Interviewer: The target is a helix-hairpin-helix domain-containing protein from Odoribacteraceae: MLVKINKPLKGYGYFGGETAELPDDVAAKFINSGAAIMIQKTEGGEDDNTLPEDLPMRDLLYENGYESVEQILDAKETLTDVKGIGNASACRIIEFCGNYEG

The starting antibody Fv is: VH: EVQLVESGPALVKPTQTLTLTCSFSGFSLSSSNIYVSWIRQPPGKALEWLALINADPNFNYITYSSSLKTRLTISKDTSKSQVVLTMTNMDPVDTATYYCARLISNARRRYYEFDLWGRGTLVTVSS VL: QPVLTQPPSASGTPGQRVTISCSGSSSNIGSSTVSWYQQVPGTAPKLLIYGDDRRPSGVPDRFSGSKSATSASLAISGLQSEDEADYYCAAVDTDDDPTMVFGGGTKLTVL

A model of the two together, with the target as the first chain:
């Protein structure tokens, strides 16, 4: 069950404000105590992938340790070192990131 | 460029209140699973975590070091891209370099990482 | 104070493998993942390992992490003189409200 954590429960160690996917029994404990609210899981999204959903090569970048637009722009000189990213793809990624407003 | 910059007084007298500001650029506190944290390091000693605050403009989550929580207050101004730490009743043992750092969380994977650090600011507590 | 225990020092010669331990409890290392930080003297810490064993971009593959139960280990293979630094482990602690905790640090000397 996908939830937004409002406050921690003792022994579980989630920070407030985290979006977490919890086992249904754990989620019920949080929700019944008012410590979390259920949220609708978006179709096709990876909850721990913080990259924009329309970023070119999104999943490949995430699997290679890129988790933000800023990180990608900081590493623009080395994007082609990622297996599967050639010059054309790198240019598209950099253009997307340079125009991205969040 | 993504960066964090600490600012505040270099010298504080015993019993005074320390106020430190973390100014950040190149990222927003509006994203889920992003936190700003304060960590200090006395000269020649270990890192000590102090506090964190979440980014959500509609929600305010704060947690403090258990041993220091009665002396600490953390707040944010998301419109200025700033986080402020206040520490009361300063003592010479609080002399340290104070770091502002970004914590990235992934609660599903239980990953928690300080991926970006400021350069730190030295605060000396002395008469 | 955090209960993450590291040896205060470690040493090795160039080309050797060195390991640095981080001992915790079920309330921290046993309940979440460990991150590791490298601090060259006079500089801010730098993320070296997250999620027990993952390297961020730009960290050489001679750095590796592992975890077993309530203990974690950082390994440095092919030791180089630039690896001389302080190393810290970190985790979430859940003994009370969740907090971040650091180990006491390990000073690595390259002989």
């Amino acid at each position: 069950m996908l939830v937004k954590i409002n406050k921690p429960l003792k022994g579980y160690g989630y920070f407030g404000g985290e979006t977490a996917e919890l086992p249904d029994d754990v989620a019920a404990k949080f929700i019944n105590s008012g410590a979390a609210i259920m949220i609708q899981k978006t179709e096709g999204g990876e909850d721990d992938n913080t990259l924009p959903e329309d970023l070119p090569m999104r999943d490949l970048l995430y699997e290679n340790g890129y988790e933000s637009v800023e990180q990608i722009l900081d590493a623009k000189e080395t994007l082609t070192d990622v297996k599967g990213i050639g010059n054309a793809s790198a240019c598209r990624i950099i253009e997307f990131c340079g125009n991205y407003e969040g | 460029e993504v960066q964090l910059v600490e600012s505040g007084p270099a010298l504080v007298k015993p019993t005074q209140t320390l106020t430190l500001t973390c100014s950040f650029s190149g990222f927003s506190l509006s994203s889920s699973n992003i936190y700003v944290s304060w960590i200090r390091q006395p000269p020649g000693k270990a890192l000590e975590w102090l506090a964190l605050i979440n980014a959500d403009p509609n929600f305010n989550y704060i947690t403090y070091s258990s041993s220091l929580k009665t002396r600490l207050t953390i707040s944010k101004d998301t419109s200025k891209s700033q986080v402020v730490l206040t520490m009361t009743n300063m003592d010479p043992v609080d002399t340290a370099t104070y770091y502002c750092a970004r914590l990235i969380s992934n609660a599903r994977r239980r990953y928690y990482e300080f991926d970006l650090w400021g350069r730190g600011t030295l605060v000396t507590v002395s008469s | 104070q955090p209960v993450l225990t590291q040896p205060p020092s470690a040493s090795g010669t160039p080309g050797q493998r060195v390991t640095i331990s981080c001992s915790g409890s079920s309330s921290n290392i046993g309940s979440s993942t460990v991150s590791w930080y490298q601090q060259v003297p006079g500089t801010a810490p730098k993320l070296l390992i997250y999620g027990d064993d993952r390297r961020p971009s730009g960290v050489p593959d001679r750095f590796s992490g592992s975890k077993s139960a309530t203990s974690a280990s950082l390994a440095i293979s092919g030791l180089q003189s630039e690896d001389e630094a302080d190393y810290y482990c970190a985790a979430v602690d859940t003994d009370d409200d969740p907090t971040m905790v650091f180990g006491g640090g390990t000073k690595l000397t390259v002989l």

Where do they meet?

Designer: Mainly around target Phe15, a loop residue surrounded by heavy Tyr35, Leu52, Tyr61 and Tyr112 and light Val92, Pro98 and Met100. Nearby, target Glu18 accepts hydrogen bonds from CDR-H3. Numbering is sequential along each chain. All structures and outcomes here are computed, with no experimental confirmation.

Interviewer: The first candidate changes heavy tyrosine 35 to glutamine and heavy arginine 110 to asparagine. Is the effect on affinity positive, negative or null?

Designer: Negative, by prediction. Heavy Tyr35 lies against target Phe15 and hydrogen-bonds to the backbone of target Gly16 and Glu18, while heavy Arg110 holds target Gly13 and Tyr14. The candidate cannot be placed reliably, so its contacts are unknown. The starting design remains the parent, our best so far.

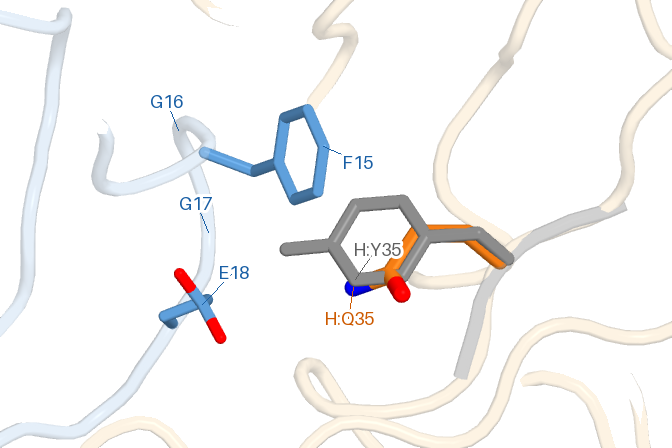
Heavy tyrosine 35 to glutamine, overlaid on the parent's pose near target Phe15 and Glu18, with the old side chain gray, the new orange and target residues blue. In every panel, a dashed line is a polar contact in that particular model; some don't hold up in repeat predictions, and the text doesn't count them.

Interviewer: Would heavy tyrosine 112 to arginine with heavy glutamate 113 to tyrosine make binding weaker or stronger?

Designer: Stronger, the model suggests. Heavy Arg112 keeps the contact with target Phe15, turns a hydrogen bond with target Glu18 into a salt bridge, and bonds to the target Gly13 backbone. Heavy Tyr113 grazes target Ala75 and Thr78, where glutamate had no stable partner. Charge pairing plausibly helps, though the pose also shifts. Both substitutions carry forward.

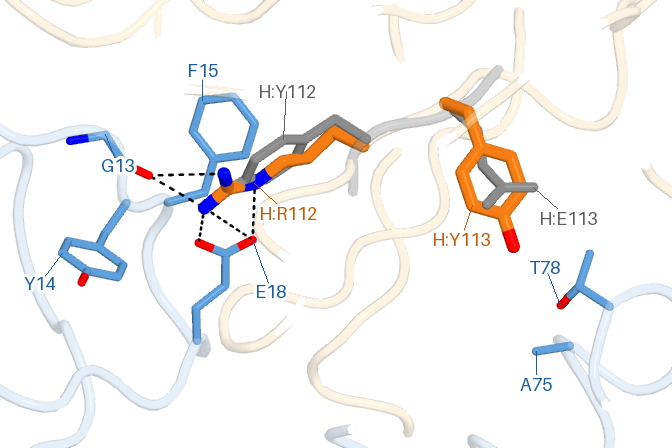
Heavy tyrosine 112 to arginine and glutamate 113 to tyrosine in the new pose, near target Phe15, Glu18 and Thr78.

Interviewer: Predict how heavy asparagine 106 to aspartate with heavy alanine 107 to valine affects complex formation.

Designer: It is predicted to be disfavoured. Heavy Asn106 hydrogen-bonds to the target Asn64 backbone; aspartate, whose side chain cannot donate a hydrogen bond, only brushes target Tyr66. Valine touches target Tyr14 and Glu18 as alanine does, so the lost bond seems the likelier cause.

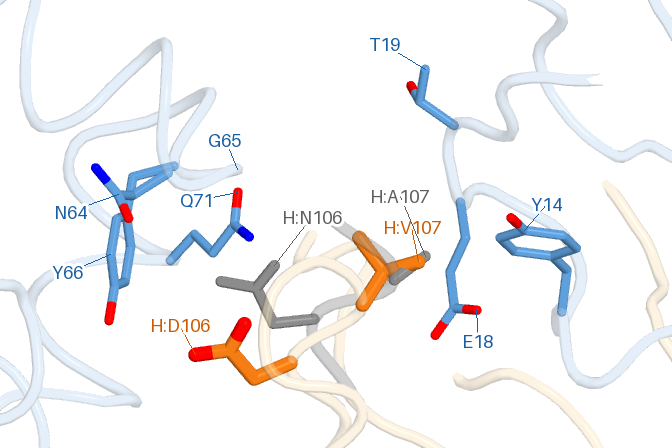
Heavy asparagine 106 to aspartate and alanine 107 to valine, near target Tyr14, Glu18 and Asn64.

Interviewer: Would heavy tyrosine 61 to glutamate with heavy arginine 102 to tyrosine bind any differently from the parent?

Designer: Yes, more weakly, as modelled. Heavy Tyr61 covers target Lys7, Pro8, Phe15 and Gly16, whereas glutamate reaches only target Asn6 and Gly16. Heavy position 102 loses its faint contact with target Asp74, and the pose moves. Replacing a ring with a charge probably suits the nonpolar patch poorly.

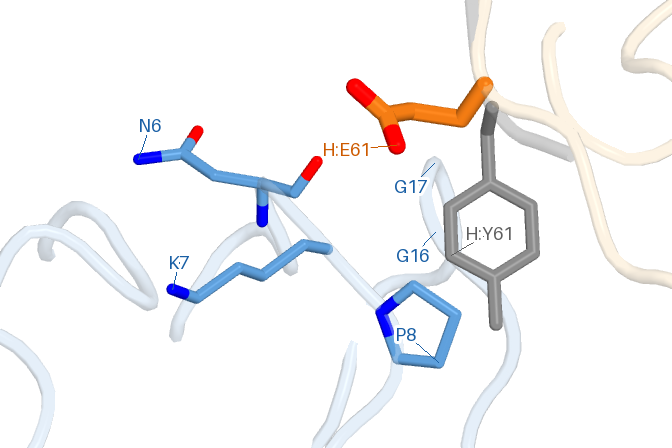
Heavy tyrosine 61 to glutamate in the new pose, near target Asn6, Pro8 and Gly16.

Interviewer: Take heavy isoleucine 34 to tyrosine with light proline 98 to leucine. Positive, negative or null for affinity?

Designer: The computed effect is negative. Heavy Ile34 rests on target Asp74, but tyrosine only skims it and target Glu70. Light Leu98 adds target Gly13 and Tyr14 to proline's contacts. Poorer packing or a less rigid loop could outweigh that addition.

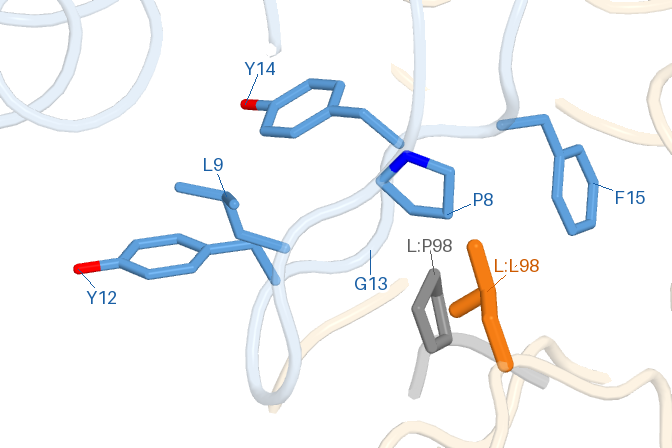
Light proline 98 to leucine, near target Pro8, Tyr14 and Phe15.

Interviewer: Would heavy aspartate 115 to tyrosine with light valine 92 to threonine weaken or strengthen binding?

Designer: Strengthen it greatly, by prediction. Heavy Asp115 sits at the edge of target Asp74, acid facing acid, while tyrosine settles against it. Light Thr92 touches target Phe15 less than valine does, and heavy Phe27 and Ser31 pick up target Glu70. Relief of charge repulsion is a reasonable inference, though neither substitution is tested alone. This becomes the parent.

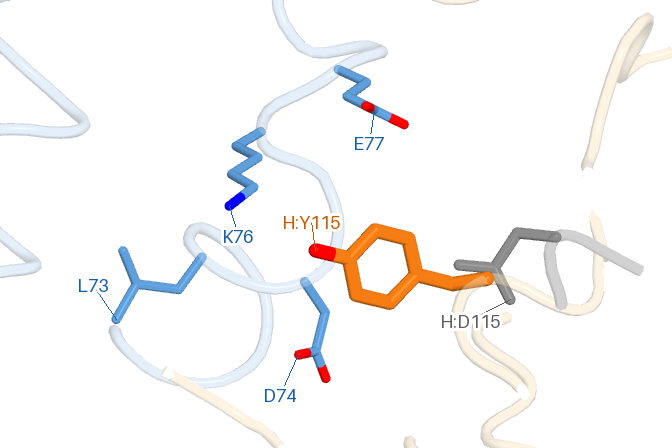
Heavy aspartate 115 to tyrosine, near target Asp74 and Glu77.

Interviewer: What do you predict for complex formation with heavy leucine 52 to isoleucine and light proline 98 to aspartate?

Designer: It is predicted to be about unaffected. Either side chain at heavy 52 meets target Phe15. Light Asp98 trades proline's packing against target Pro8 and Phe15 for hydrogen bonds to the backbone of target Gly11 and Gly13, perhaps an even exchange. The parent stays.

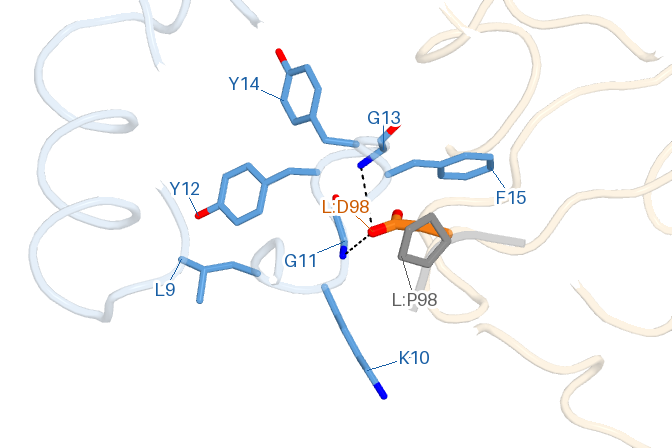
Light proline 98 to aspartate, near target Gly11, Gly13 and Phe15.

Interviewer: Would heavy alanine 107 to serine with heavy arginine 112 to tyrosine change binding?

Designer: Yes, it is expected to be far weaker. Heavy Ser107 keeps alanine's contact with target Tyr14 and adds hydrogen bonds to target Glu18 and Thr19. However, heavy Tyr112 gives up the salt bridge to target Glu18 and the bond to target Gly13. Neutral hydrogen bonds apparently cannot replace what arginine supplies.

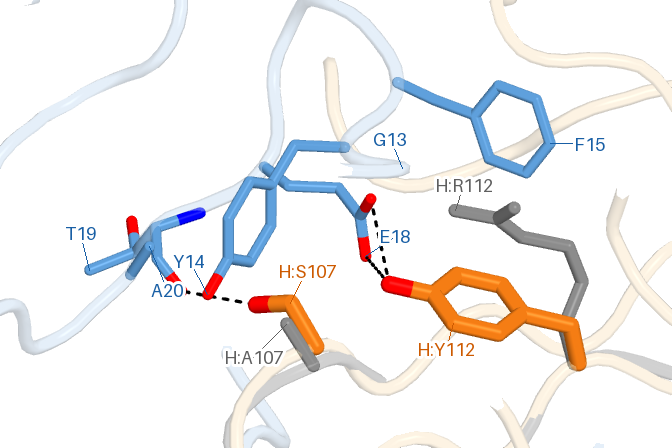
Heavy alanine 107 to serine and arginine 112 to tyrosine, near target Gly13, Glu18 and Thr19.

Interviewer: Is heavy tyrosine 61 to phenylalanine with light arginine 54 to isoleucine positive, negative or null?

Designer: Negative for predicted affinity. Heavy Phe61 preserves the ring's contacts with target Pro8, Phe15 and Gly16. Light Ile54 still touches target Asp81 but cannot form arginine's salt bridge with it, which may explain the decline.

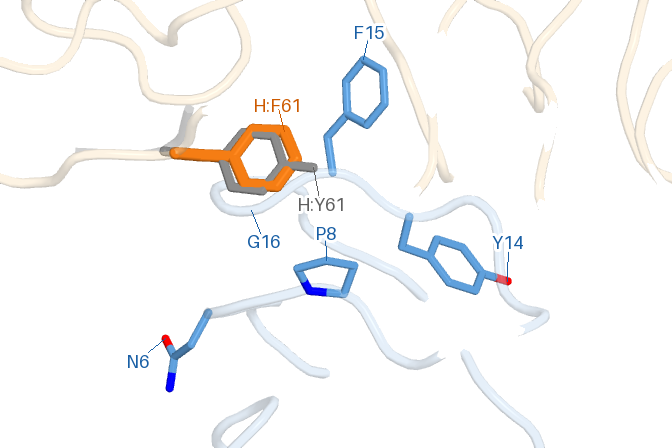
Heavy tyrosine 61 to phenylalanine, near target Pro8, Phe15 and Gly16.

Interviewer: Now pair heavy tyrosine 61 to phenylalanine with heavy isoleucine 104 to valine. Weaker or stronger?

Designer: Stronger, in the model. The ring again keeps its partners, and heavy Val104 retains target Asp74 while releasing target Ala75. Those contacts don't explain the gain. CDR-H3 may sit better, since heavy Leu103 now meets target Phe15 and the heavy Ala107 backbone bonds to target Glu18. Both substitutions join the parent.

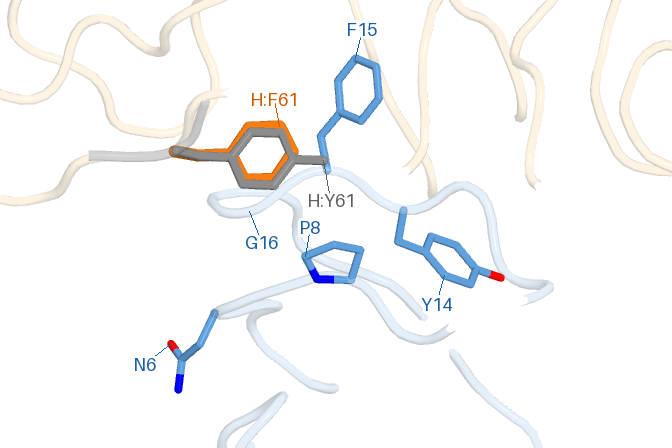
Heavy tyrosine 61 to phenylalanine, beside target Asn6, Pro8 and Phe15.

Interviewer: Predict complex formation for heavy asparagine 33 to glycine with light tyrosine 50 to lysine.

Designer: It is predicted to be strongly disfavoured. Glycine removes heavy Asn33's hydrogen bond to target Gln71. Light Lys50 gains a salt bridge with target Asp81 but drops tyrosine's contact with target Thr78. The pose shifts, and heavy Arg102 loses its salt bridge to target Asp74, so a new charge pair guarantees no net gain.

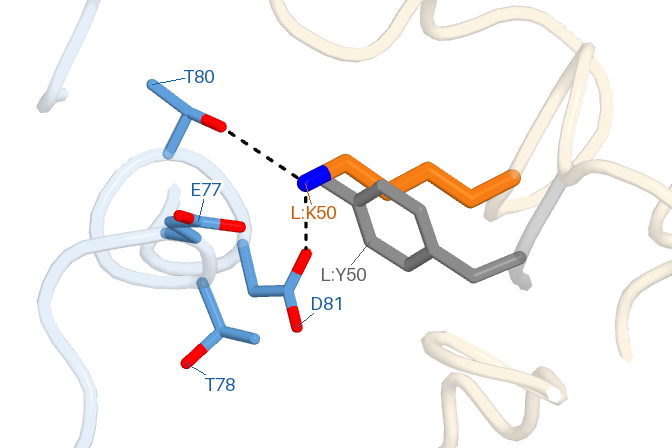
Light tyrosine 50 to lysine, near target Thr78 and Asp81.

Interviewer: Would heavy asparagine 33 to valine with heavy arginine 112 to histidine bind any differently?

Designer: Yes, much more weakly, by prediction. Heavy Val33 touches target Gln71 without asparagine's hydrogen bond. Heavy His112 loses target Gly13 and offers target Glu18 a hydrogen bond in place of the salt bridge. Shorter and mostly neutral, histidine is probably a poor stand-in for arginine.

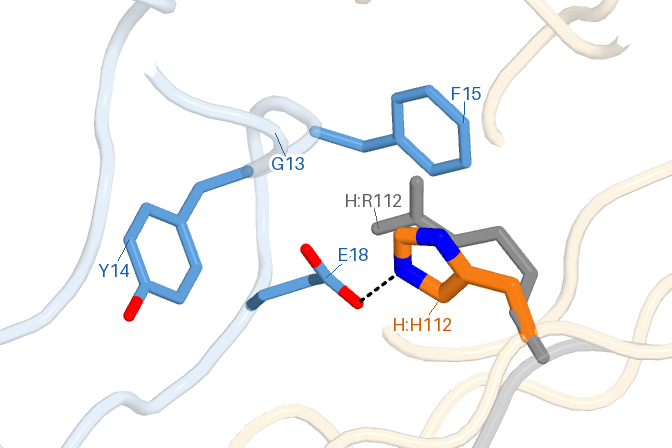
Heavy arginine 112 to histidine, near target Gly13, Phe15 and Glu18.

Interviewer: Consider heavy phenylalanine 59 to leucine with light tyrosine 50 to arginine. Positive, negative or null?

Designer: Strongly negative for computed affinity. Heavy Leu59 keeps target Asn6 and Gly16 and adds target Gly17. Light Arg50 leaves tyrosine's place on target Thr78 and Asp81 and hardly reaches target Asn64 and Tyr66. Both candidates lacking this tyrosine fare badly, suggesting that its ring matters, although each carries another substitution.

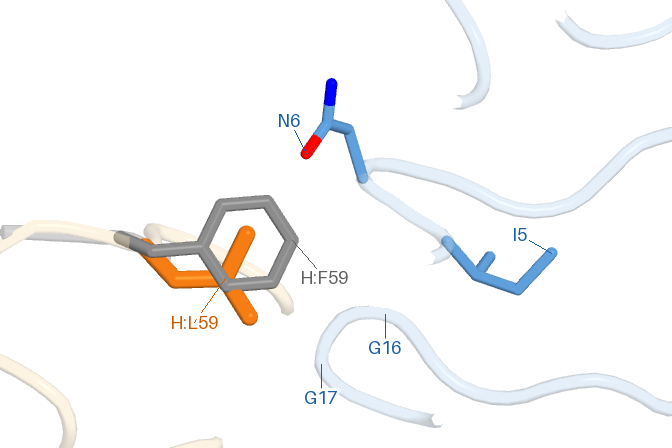
Heavy phenylalanine 59 to leucine in the new pose, near target Asn6, Gly16 and Gly17.

Interviewer: Is binding weaker or stronger with heavy tyrosine 35 to arginine and heavy phenylalanine 61 to tyrosine?

Designer: Far weaker, the model indicates. Heavy Arg35 keeps the bond to the target Gly16 backbone but loses the ring's packing against target Phe15. Heavy position 61 has unchanged partners and held tyrosine in earlier parents, so suspicion falls mainly on heavy 35.

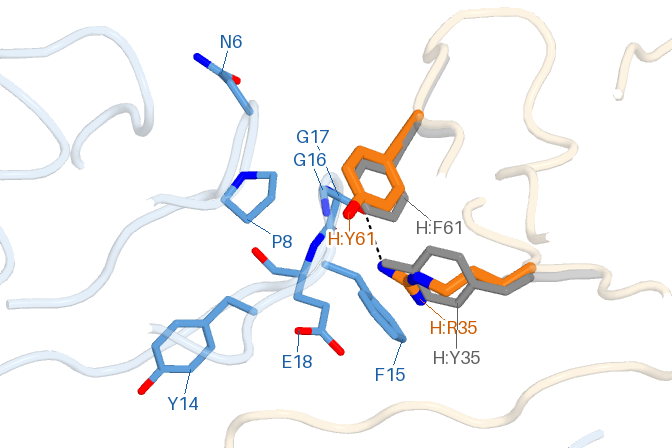
Heavy tyrosine 35 to arginine and phenylalanine 61 to tyrosine, near target Pro8, Phe15 and Gly16.

Interviewer: How should heavy arginine 112 to tyrosine with light methionine 100 to leucine affect complex formation?

Designer: It is predicted to be heavily disfavoured. Light Leu100 meets target Phe15 just as methionine does. Heavy Tyr112 again forfeits the target Glu18 salt bridge and the target Gly13 bond. Every candidate that removes this arginine falls sharply, whatever accompanies it, which strengthens the case for it.

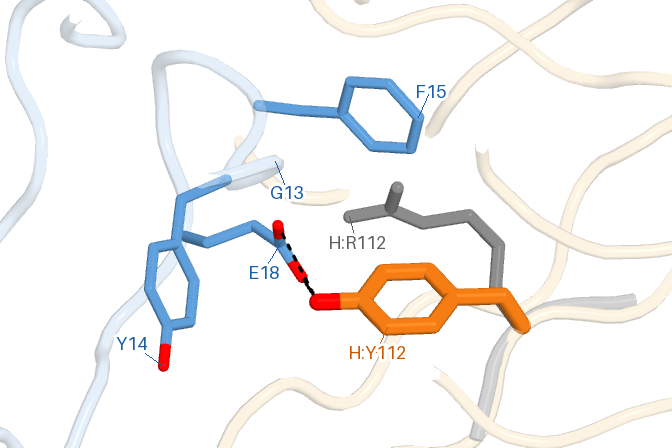
Heavy arginine 112 to tyrosine, near target Gly13, Phe15 and Glu18.

Interviewer: Would heavy serine 32 to isoleucine with heavy arginine 109 to phenylalanine bind differently from the parent?

Designer: Yes, far more weakly, as computed. Heavy Arg109 hydrogen-bonds to target Asn64, lies against target Tyr66 and Val82, and engages both the charge and backbone of target Asp81. Phenylalanine merely grazes target Asn64. Heavy Ile32 replaces serine's marginal contacts with ones to target Thr50, Glu67 and Ser68, apparently too little compensation.

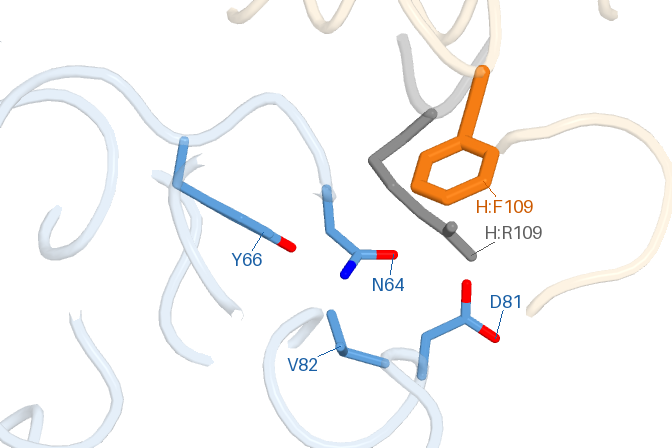
Heavy arginine 109 to phenylalanine, near target Asn64, Tyr66 and Asp81.

Interviewer: Which design is best overall?

Designer: The one carrying heavy Phe61, Val104, Arg112, Tyr113 and Tyr115 with light Thr92. It is predicted to bind far better than the start, with a confidently modelled interface: VH: EVQLVESGPALVKPTQTLTLTCSFSGFSLSSSNIYVSWIRQPPGKALEWLALINADPNFNFITYSSSLKTRLTISKDTSKSQVVLTMTNMDPVDTATYYCARLVSNARRRYRYFYLWGRGTLVTVSS VL: QPVLTQPPSASGTPGQRVTISCSGSSSNIGSSTVSWYQQVPGTAPKLLIYGDDRRPSGVPDRFSGSKSATSASLAISGLQSEDEADYYCAATDTDDDPTMVFGGGTKLTVL

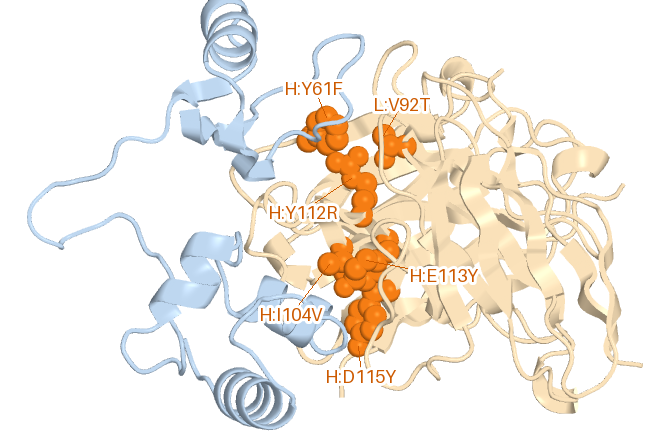
The final complex, with the target pale blue, the binder pale orange and side chains that differ from the start as orange spheres.

Interviewer: What does this target want from a binder?

Designer: Substitutions come in pairs here, so individual roles are inferred. The predictions favour a nonpolar enclosure for target Phe15, with tyrosine at heavy 35 and an aromatic ring at heavy 61. They favour arginines that reach target acids: heavy 112 for Glu18, and heavy 109 and light 54 for Asp81. Tyrosine suits heavy 115, against target Asp74, and light 50, against target Thr78 and Asp81. Asparagines at heavy 33 and 106 supply hydrogen bonds to target Gln71 and Asn64.

They disfavour acids at heavy 61, 106 and 115, neutral replacements for those arginines, and swapping the rings at heavy 35 or light 50 for positive charges. Even on this acidic surface, added charge seems to help only where the existing packing survives.